# Fitting a minibinder to a DUF3572 family protein

The surface that the binder covers is built mostly from helices and is largely nonpolar. Leucines, valines and alanines make up much of it, along with a few charged side chains and a short loop whose backbone is open to hydrogen bonding. It belongs to our target, a DUF3572 family protein from Pseudomonadota, shown here as what may be a single domain.

Target sequence: MADQRLAERFLSLSGIDPPDMRQRAADPALLVALLTFLEAHEPDLVAVAAAIGVKPEALVSARRGLES

Starting binder, 86 residues: NIYLALQAIFGDEVEISSNVSRRIRRKARRIRRKAIRYINRYENAAAALESGELDEEEALRIMESTEEDDVDVAFELIELILEIIN

Folding the sequences together gives this model.
């Protein structure tokens, strides 16, 4: 079984080097990509929402707001 | 629009889950405080424009400006999410 951390997989697929992440964070596209990734993986979406103290729907709304 | 995103996440009452570590709870609360400062600044400028306290150029400058804390909120939120799913 491949035991690969989800965060590392997201960064790899996004093509983002960790040193560049702070610079890219000012670009809404990075957060949009991360939230879109979570929307496609419901258990992770639910886990993140619970840890932050919001409903999963709030994360979906946030992604939509970023794209507005 | 980062304002709409932060309002969606932090605009309502937030209940931090008791099942997360103290470290994650502290980071989430810090991020929320910074996000609320940005949200309030944005909303106050919009209201001031509507009331005539600020002209359009001043209000838009404030609403479009990025303070150091605003940039950090997006970065810290990304880091926190990656930490949670790692």
């Amino acid at each position: 079984m491949a035991d690969q951390r989800l965060a590392e997989r997201f960064l790899s697929l996004s093509g983002i080097d960790p040193p560049d992440m702070r610079q890219r964070a000012a670009d809404p596209a990075l957060l949009v990509a991360l939230l879109t990734f979570l929307e496609a993986h419901e258990p992770d979406l639910v886990a993140v929402a619970a840890a932050i103290g919001v409903k999963p729907e709030a994360l979906v709304s946030a992604r939509r707001g970023l794209e507005s | 629009n980062i304002y709409l995103a932060l309002q969606a996440i932090f605009g309502d009452e937030v209940e931090i889950s008791s099942n997360v570590s103290r470290r994650i709870r502290r980071k989430a609360r810090r991020i929320r405080r910074k996000a609320i400062r940005y949200i309030n600044r944005y909303e106050n400028a919009a209201a001031a424009l509507e009331s005539g306290e600020l002209d359009e150029e001043e209000a838009l400058r404030i609403m479009e400006s990025t303070e150091e804390d605003d940039v950090d909120v997006a970065f810290e939120l990304i880091e926190l999410i990656l930490e949670i799913i790692n």

The binder's helix 4 lays Phe75, Ile78, Ile81, Leu82, Ile84 and Ile85 across a target patch that includes Ala7, Met21, Leu34 and Val48. Its helix 1 rests near target Ala62, and the loop that follows runs past target Gly53 and Val54.

Each step makes one or more replacements in the best design so far. All structures and outcomes, including any change in binding, are computed predictions rather than laboratory observations.

## Step 1: E67L

E67L leaves the design about level by the score. This binder loop position has no lasting contact with the target as either glutamate or leucine, so the added nonpolar surface presumably has nothing to pack against. We keep the starting design.

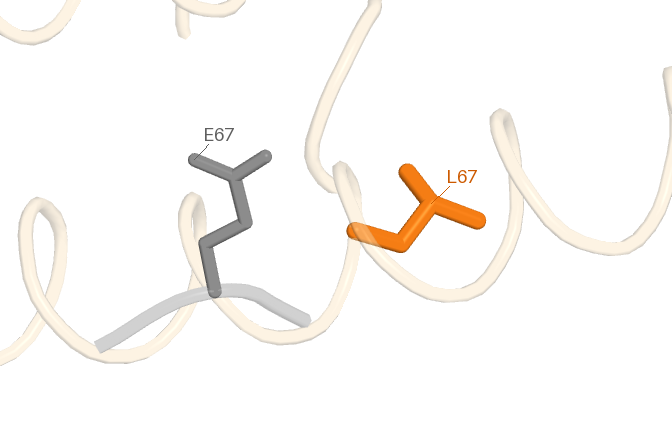
E67L, with the old binder laid onto the new pose, shows the old side chain in gray and the new in orange, while target residues, blue in close-ups, are too distant to be drawn. In every panel, a dashed line is a polar contact in that particular model; some don't hold up in repeat predictions, and the text doesn't count them.

## Step 2: A5V, I16N and L82I

With A5V, I16N and L82I, the design is far inferior by the score. Beforehand, binder Ala5 sits against target Ala62 and Leu66, binder Leu82 meets target Ala7, Met21 and Leu34, and binder Ile16 only grazes the surface. The variant cannot be placed reliably. Valine and isoleucine branch close to the backbone and may fit these helical sites poorly, but no single replacement can be blamed.

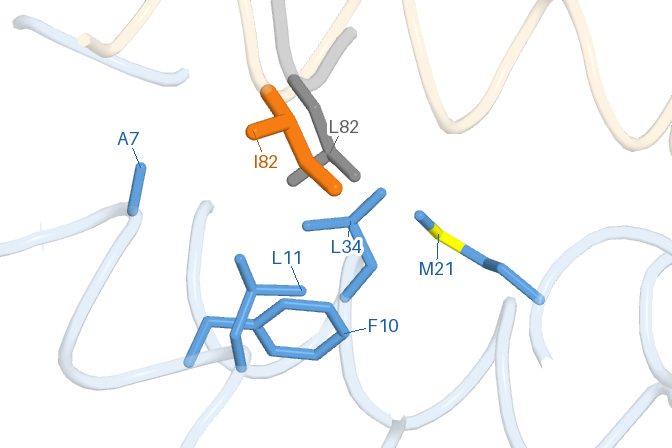
L82I with target Ala7, Phe10, Leu11, Met21 and Leu34.

## Step 3: N1R, I84V and I85V

The combination of N1R, I84V and I85V is inferior by the score. Binder residue 1 loses its backbone hydrogen bonds to target Gly65 and Leu66. Binder Val84 holds target Val48 but trades Ala51 for Ala47, while binder Val85 keeps target Ala7 and Asp44 and no longer reaches Leu6 or Leu38. Valine is one carbon smaller than isoleucine, so looser packing may contribute, as may the lost bonds.

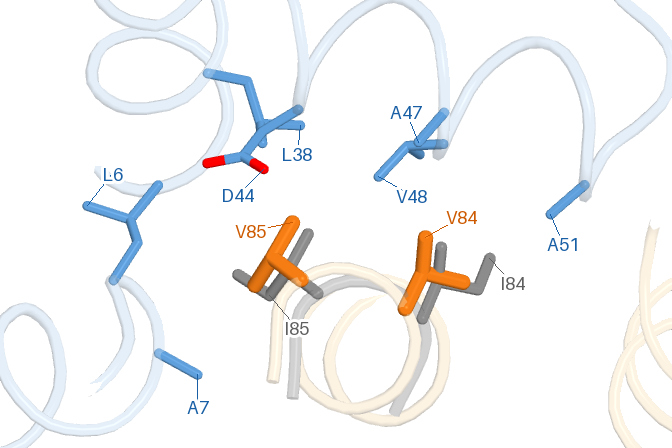
I84V and I85V among target Leu6, Ala7, Leu38, Asp44, Ala47, Val48 and Ala51.

## Step 4: L4Q, E15G and F75Q

Making L4Q, E15G and F75Q together hardly moves the score. Binder Gln4 still lies on target Gly65 and adds a hydrogen bond to Ser68. Binder Gly15 gives up the backbone bond to target Gly53, and binder Gln75 retains target Ala25 but not Met21 or Arg22. The salt bridge from binder Asp72 to target Arg22 also disappears. Either these contacts matter little or gains offset losses. None of the replacements is kept.

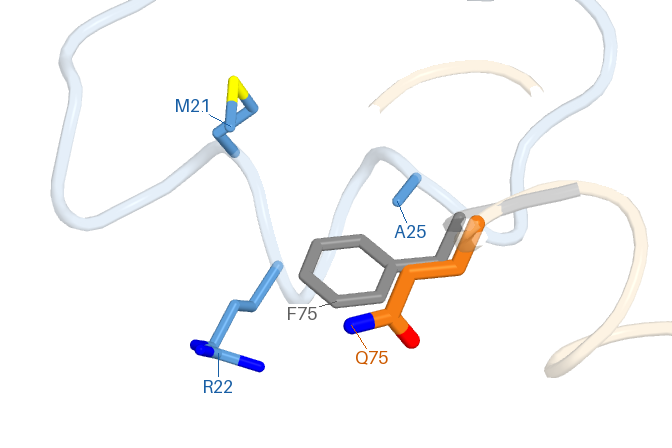
F75Q beside target Met21, Arg22 and Ala25.

## Step 5: F75I

On its own, F75I is on a par with the best design so far. The smaller binder side chain still meets target Arg22 and Ala25, though it lets go of Met21. An aromatic ring therefore seems unnecessary here. With nothing gained, Phe75 stays.

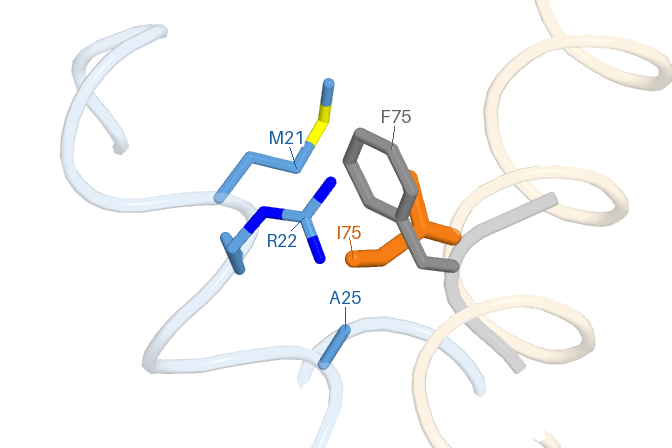
F75I with target Met21, Arg22 and Ala25.

## Step 6: V14N, I78W and I81V

V14N, I78W and I81V give a design that is inferior by the score. Binder Trp78 reaches target Leu11 and Met21 while leaving Ala25, and binder Val81 adds target Leu38. In the binder loop, Val14 had rested on target Gly53 and Val54, which Asn14 merely brushes. Reaching new neighbors does not guarantee a better fit: the cost could lie in the polar loop residue, the repacked helix or both.

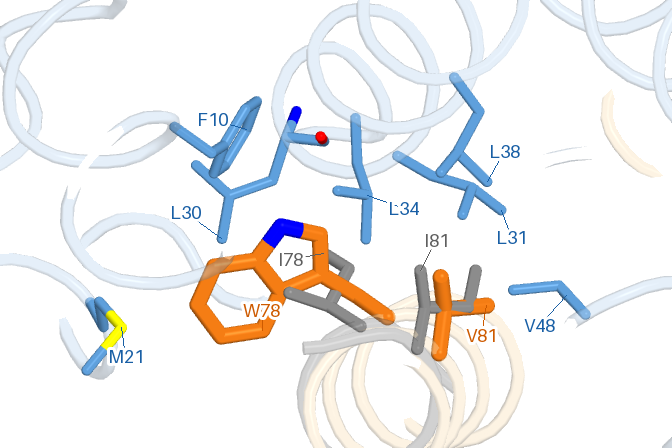
I78W and I81V against target Phe10, Met21, Leu30, Leu31, Leu34, Leu38 and Val48.

## Step 7: F75W, L80Y and I85L

The variant carrying F75W, L80Y and I85L is far inferior by the score. Originally, binder Phe75 covers target Met21, Arg22 and Ala25, binder Leu80 skims target Ile52, and binder Ile85 fits among target Leu6, Ala7, Leu38 and Asp44. No trustworthy complex emerges afterward. Added bulk and altered branching may keep helix 4 from seating, although their effects cannot be separated.

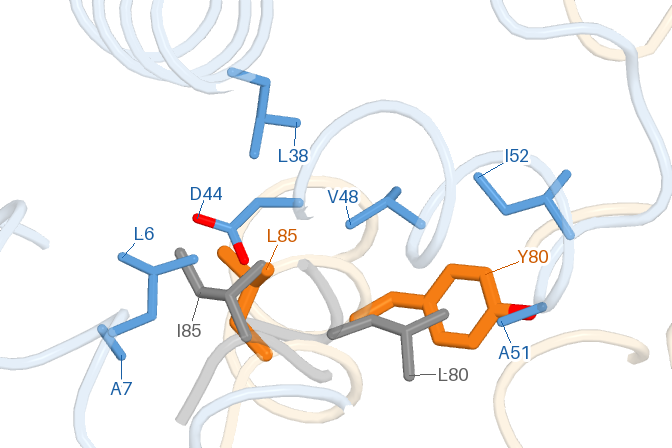
I85L and L80Y with target Leu6, Ala7, Leu38, Asp44, Val48, Ala51 and Ile52.

## Step 8: V14Y

V14Y makes no appreciable difference to the score. The binder's tyrosine keeps the packing against target Val54 and drops that against Gly53. This loop site evidently has room for a large ring, perhaps because the ring still offers nonpolar surface. The starting design remains the best design so far.

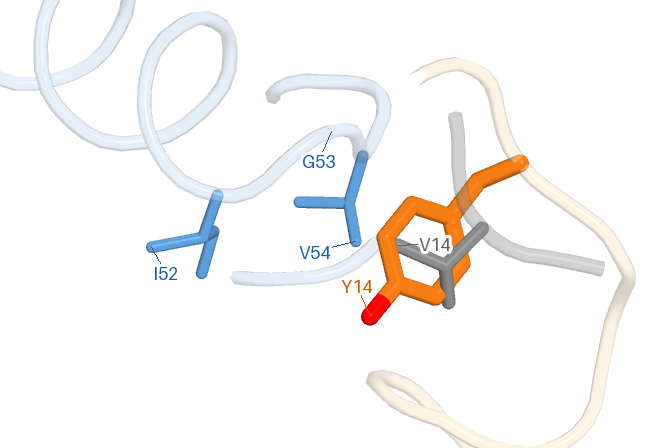
V14Y near target Ile52, Gly53 and Val54.

## Step 9: I9F, A74S and L80G

Together, I9F, A74S and L80G are inferior by a wide margin. Binder Ile9 had nestled against target Leu59 and Ala62, whereas binder Ala74 and Leu80 had only glancing contacts. The new binding arrangement is too uncertain to read. Phenylalanine might crowd the site at position 9, and glycine might destabilize helix 4, but neither idea is tested alone.

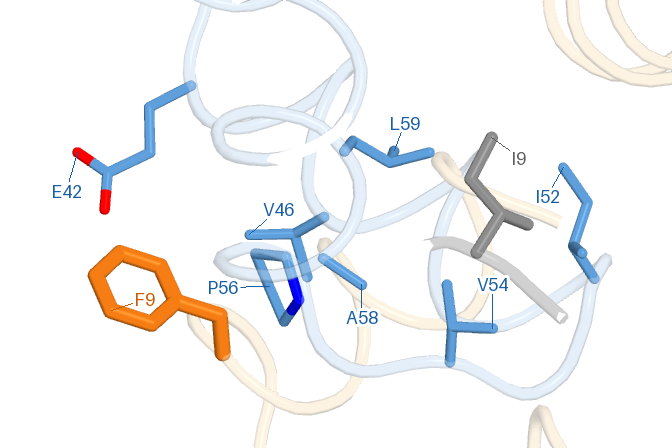
I9F, with the variant laid onto the earlier design's pose, near target residues including Ile52, Val54, Ala58 and Leu59.

## Step 10: A5L, D72E and F75I

After A5L, D72E and F75I, the design is inferior by the score. Binder Leu5 touches target Leu31 and Leu66 in place of Ala62 and Leu66. Nearby, binder Asn1 loses its backbone bonds and binder Leu4 leaves target Gly65. Binder Glu72 fails to keep the salt bridge to target Arg22. Since F75I alone changes little, suspicion falls on the other two; the larger residue 5 may push the start of helix 1 away.

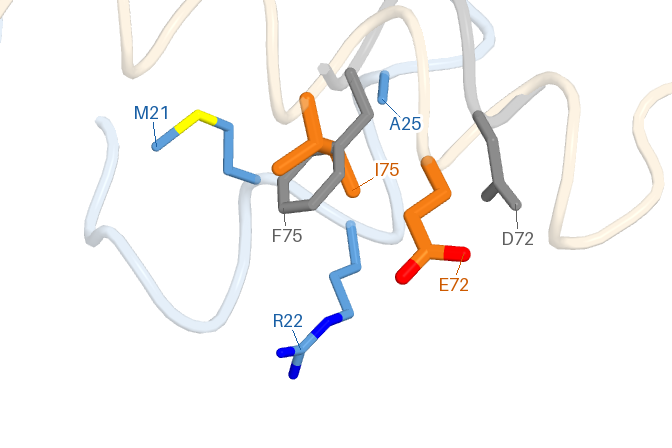
F75I and D72E with target Met21, Arg22 and Ala25.

## Step 11: I2L

I2L roughly ties with the best design so far. Either binder side chain only grazes target Leu66, so moving the branch point probably changes little at the interface. We retain Ile2.

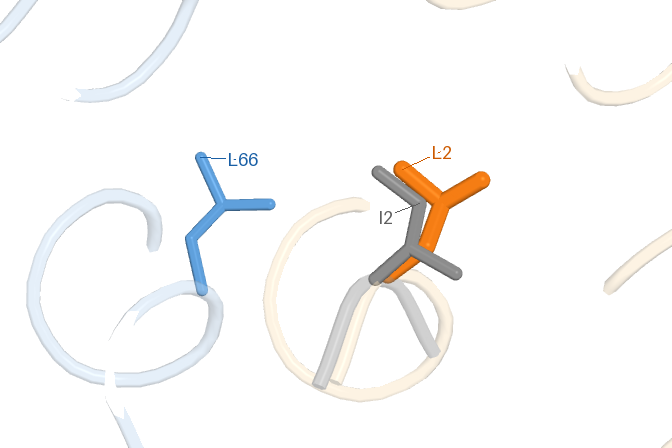
I2L next to target Leu66.

## Step 12: I9L

I9L is superior by the score. Binder Leu9 preserves the contacts with target Leu59 and Ala62 and adds Ala58. Elsewhere, binder Ser18 gains a hydrogen bond to the backbone of target Ala50 and binder Ala28 meets target Ile52, while binder Val14 slips off target Gly53.

Leucine is the same size as isoleucine but branches farther from the backbone and generally suits helices better. Either property could explain the gain. We carry I9L forward.

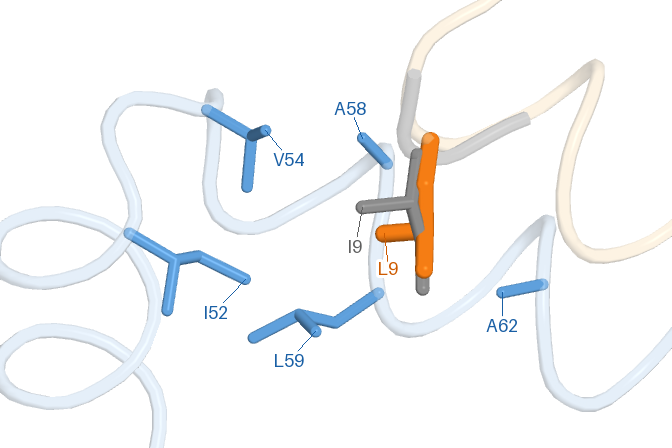
I9L among target Ile52, Val54, Ala58, Leu59 and Ala62.

## Step 13: N1S, G11E and V20A

Adding N1S, G11E and V20A yields a design superior by the score to the one with I9L alone. Binder Ser1 makes backbone bonds with target Gly65 and Ser68, where asparagine used Gly65 and Leu66. Binder Glu11 finds no stable partner, and binder Ala20 keeps the contact with target Ala51.

Other contacts adjust too: binder Leu9 reaches target Val54 and binder Val14 gains a backbone bond with target Gly53, although binder Ser18 loses its bond to target Ala50. The loop may be better seated, but we cannot assign the credit. All three replacements join the best design so far.

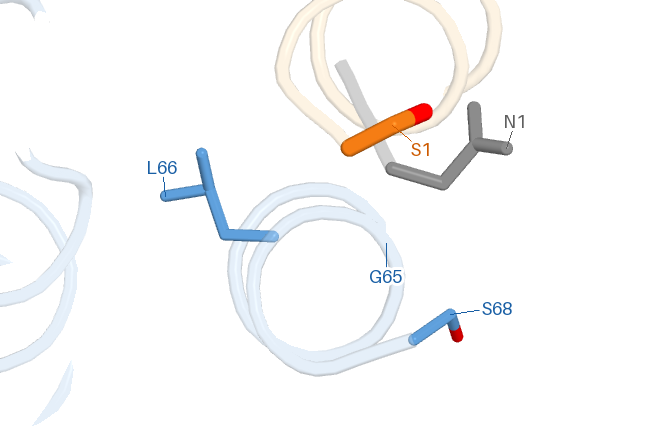
N1S with target Gly65, Leu66 and Ser68.

## Step 14: L4S, E13Q and V14Q

L4S, E13Q and V14Q leave the design far inferior by the score. Binder Leu4 had covered target Gly65, and binder Val14 had lain along target Gly53, Val54 and Lys55, with binder Glu13 at the fringe. Now the binder shifts, and none of the new residues holds a steady contact. Removing nonpolar support from helix 1 and the loop at once plausibly loosens this side of the interface.

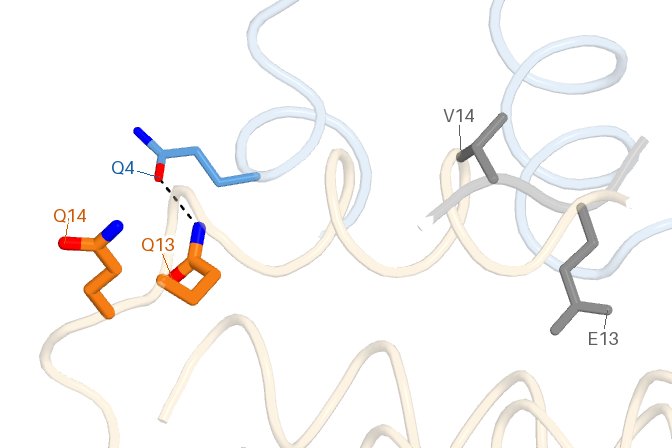
V14Q and E13Q, with the old binder laid onto the new pose and target Gln4 drawn.

## Step 15: V14T

V14T alone is inferior by the score. Binder Thr14 hydrogen bonds to the backbone of target Gly53 and Val54, but valine's packing along Gly53, Val54 and Lys55 is gone. Binder Ile16 and Ser18 also leave target Ala50. Threonine has nearly the shape of valine, with a hydroxyl in place of a methyl, so the comparison suggests that nonpolar contact is worth more here than polar bonding. Val14 stays.

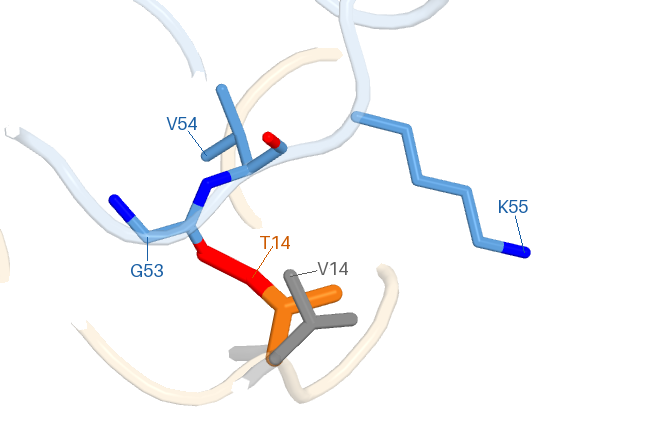
V14T beside target Gly53, Val54 and Lys55.

## Step 16: F75R

The single replacement F75R proves far inferior by the score. Binder Phe75 had rested on target Met21 and Ala25, and with arginine no dependable placement is found. Isoleucine and glutamine are tolerated in earlier steps, so losing the ring is an unlikely explanation. A long, positively charged side chain close to target Arg22 is a more plausible one.

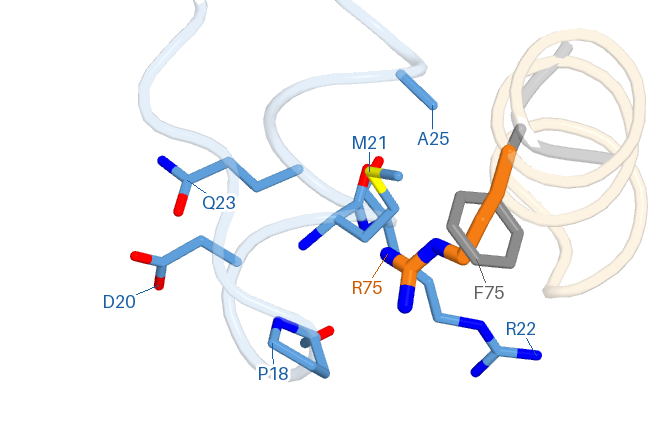
F75R, with the variant laid onto the earlier design's pose, near target Pro18, Asp20, Met21, Arg22, Gln23 and Ala25.

## Step 17: D12G, E13Q and V14T

With D12G, E13Q and V14T, the result is greatly inferior by the score. The binder moves, and all three positions lose touch with the target loop around Gly53. V14T is already costly alone, so the other replacements appear to deepen the loss despite their faint original contacts. Removing negative charge near target Lys55, or making the binder loop more flexible, could be responsible.

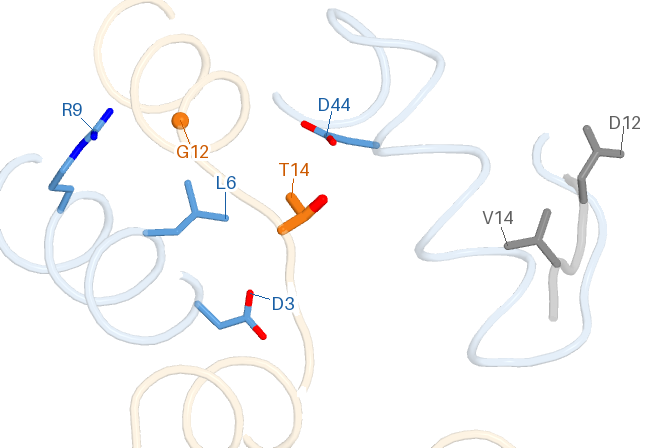
V14T and D12G, with the old binder laid onto the new pose, alongside target Asp3, Leu6, Arg9 and Asp44.

## Step 18: E15P, R32Q and N44R

E15P, R32Q and N44R are jointly inferior by the score. Arg32, in binder helix 2, had hydrogen bonded to the backbone of target Ile52 and Gly53, and the shorter glutamine makes no lasting contact. Binder Pro15 brushes the target where glutamate had no steady partner, and the neighboring loop contacts rearrange. Binder residue 44 stays out of contact. The lost arginine bonds are a reasonable suspect, though proline's rigidity may also matter.

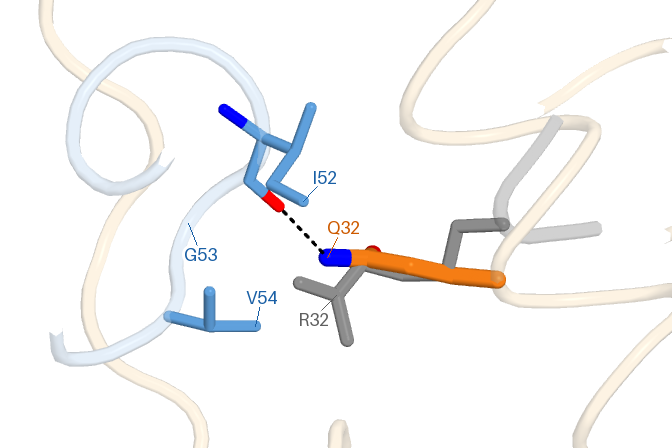
R32Q with target Ile52, Gly53 and Val54.

## Step 19: I16W, E67D and I84K

Introducing I16W, E67D and I84K makes the design far inferior by the score. Binder Ile84 had lain on target Ala47, Val48 and Ala51, and binder Ile16 on target Ala50, while binder Glu67 had no steady partner. The variant has no convincing position on the target. Burying lysine's charge on a nonpolar patch would be costly, but the bulky tryptophan could contribute as well.

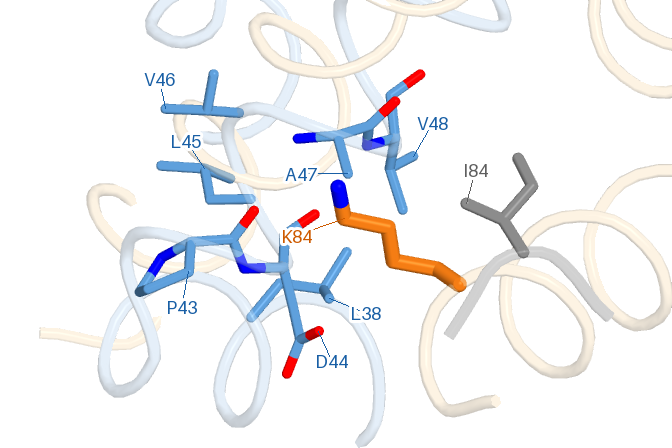
I84K, with the variant laid onto the earlier design's pose, near target residues including Leu38, Asp44, Ala47 and Val48.

## The resulting design

The overall best is the design from step 13, which carries N1S, I9L, G11E and V20A. It is superior to the start by the score, and its interface is predicted with confidence.

Final sequence: SIYLALQALFEDEVEISSNASRRIRRKARRIRRKAIRYINRYENAAAALESGELDEEEALRIMESTEEDDVDVAFELIELILEIIN

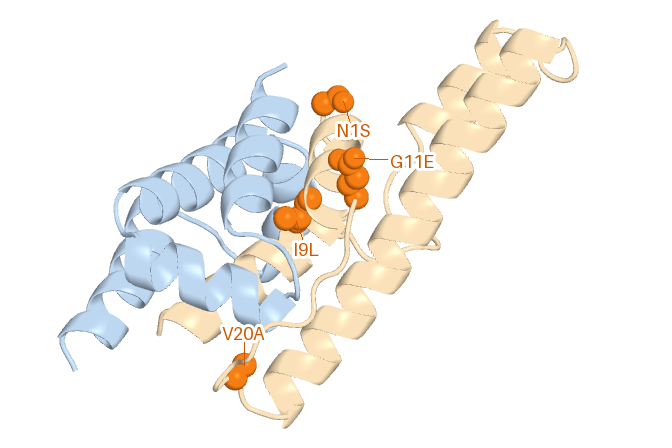
The whole final complex, with the target pale blue, the binder pale orange and the side chains that differ from the start as orange spheres.

## What this target wants from a binder

The predictions favor a nonpolar face on binder helix 4, with Ile78, Ile81, Leu82, Ile84 and Ile85 covering the target around Leu34 and Val48. Every variant that alters these residues fares worse, though always in company with other replacements. Binder position 75 is more permissive, accepting phenylalanine, isoleucine or, in one combination, glutamine.

On binder helix 1, they favor leucine at position 9, against target Val54, Ala58, Leu59 and Ala62. This is the only gain traced to a single replacement. A small residue at binder position 5 also looks preferable, on weaker evidence. At the target loop around Gly53, the favored arrangement combines nonpolar packing from binder Val14 with hydrogen bonds to the target backbone, supplied by the Val14 main chain and by binder Arg32.

The clearest things to avoid in the binder are arginine at 75 and threonine at 14. The combined replacements also caution against asparagine or glutamine at 14, lysine at 84, shortening Arg32, and stripping the acidic residues from positions 12 and 13.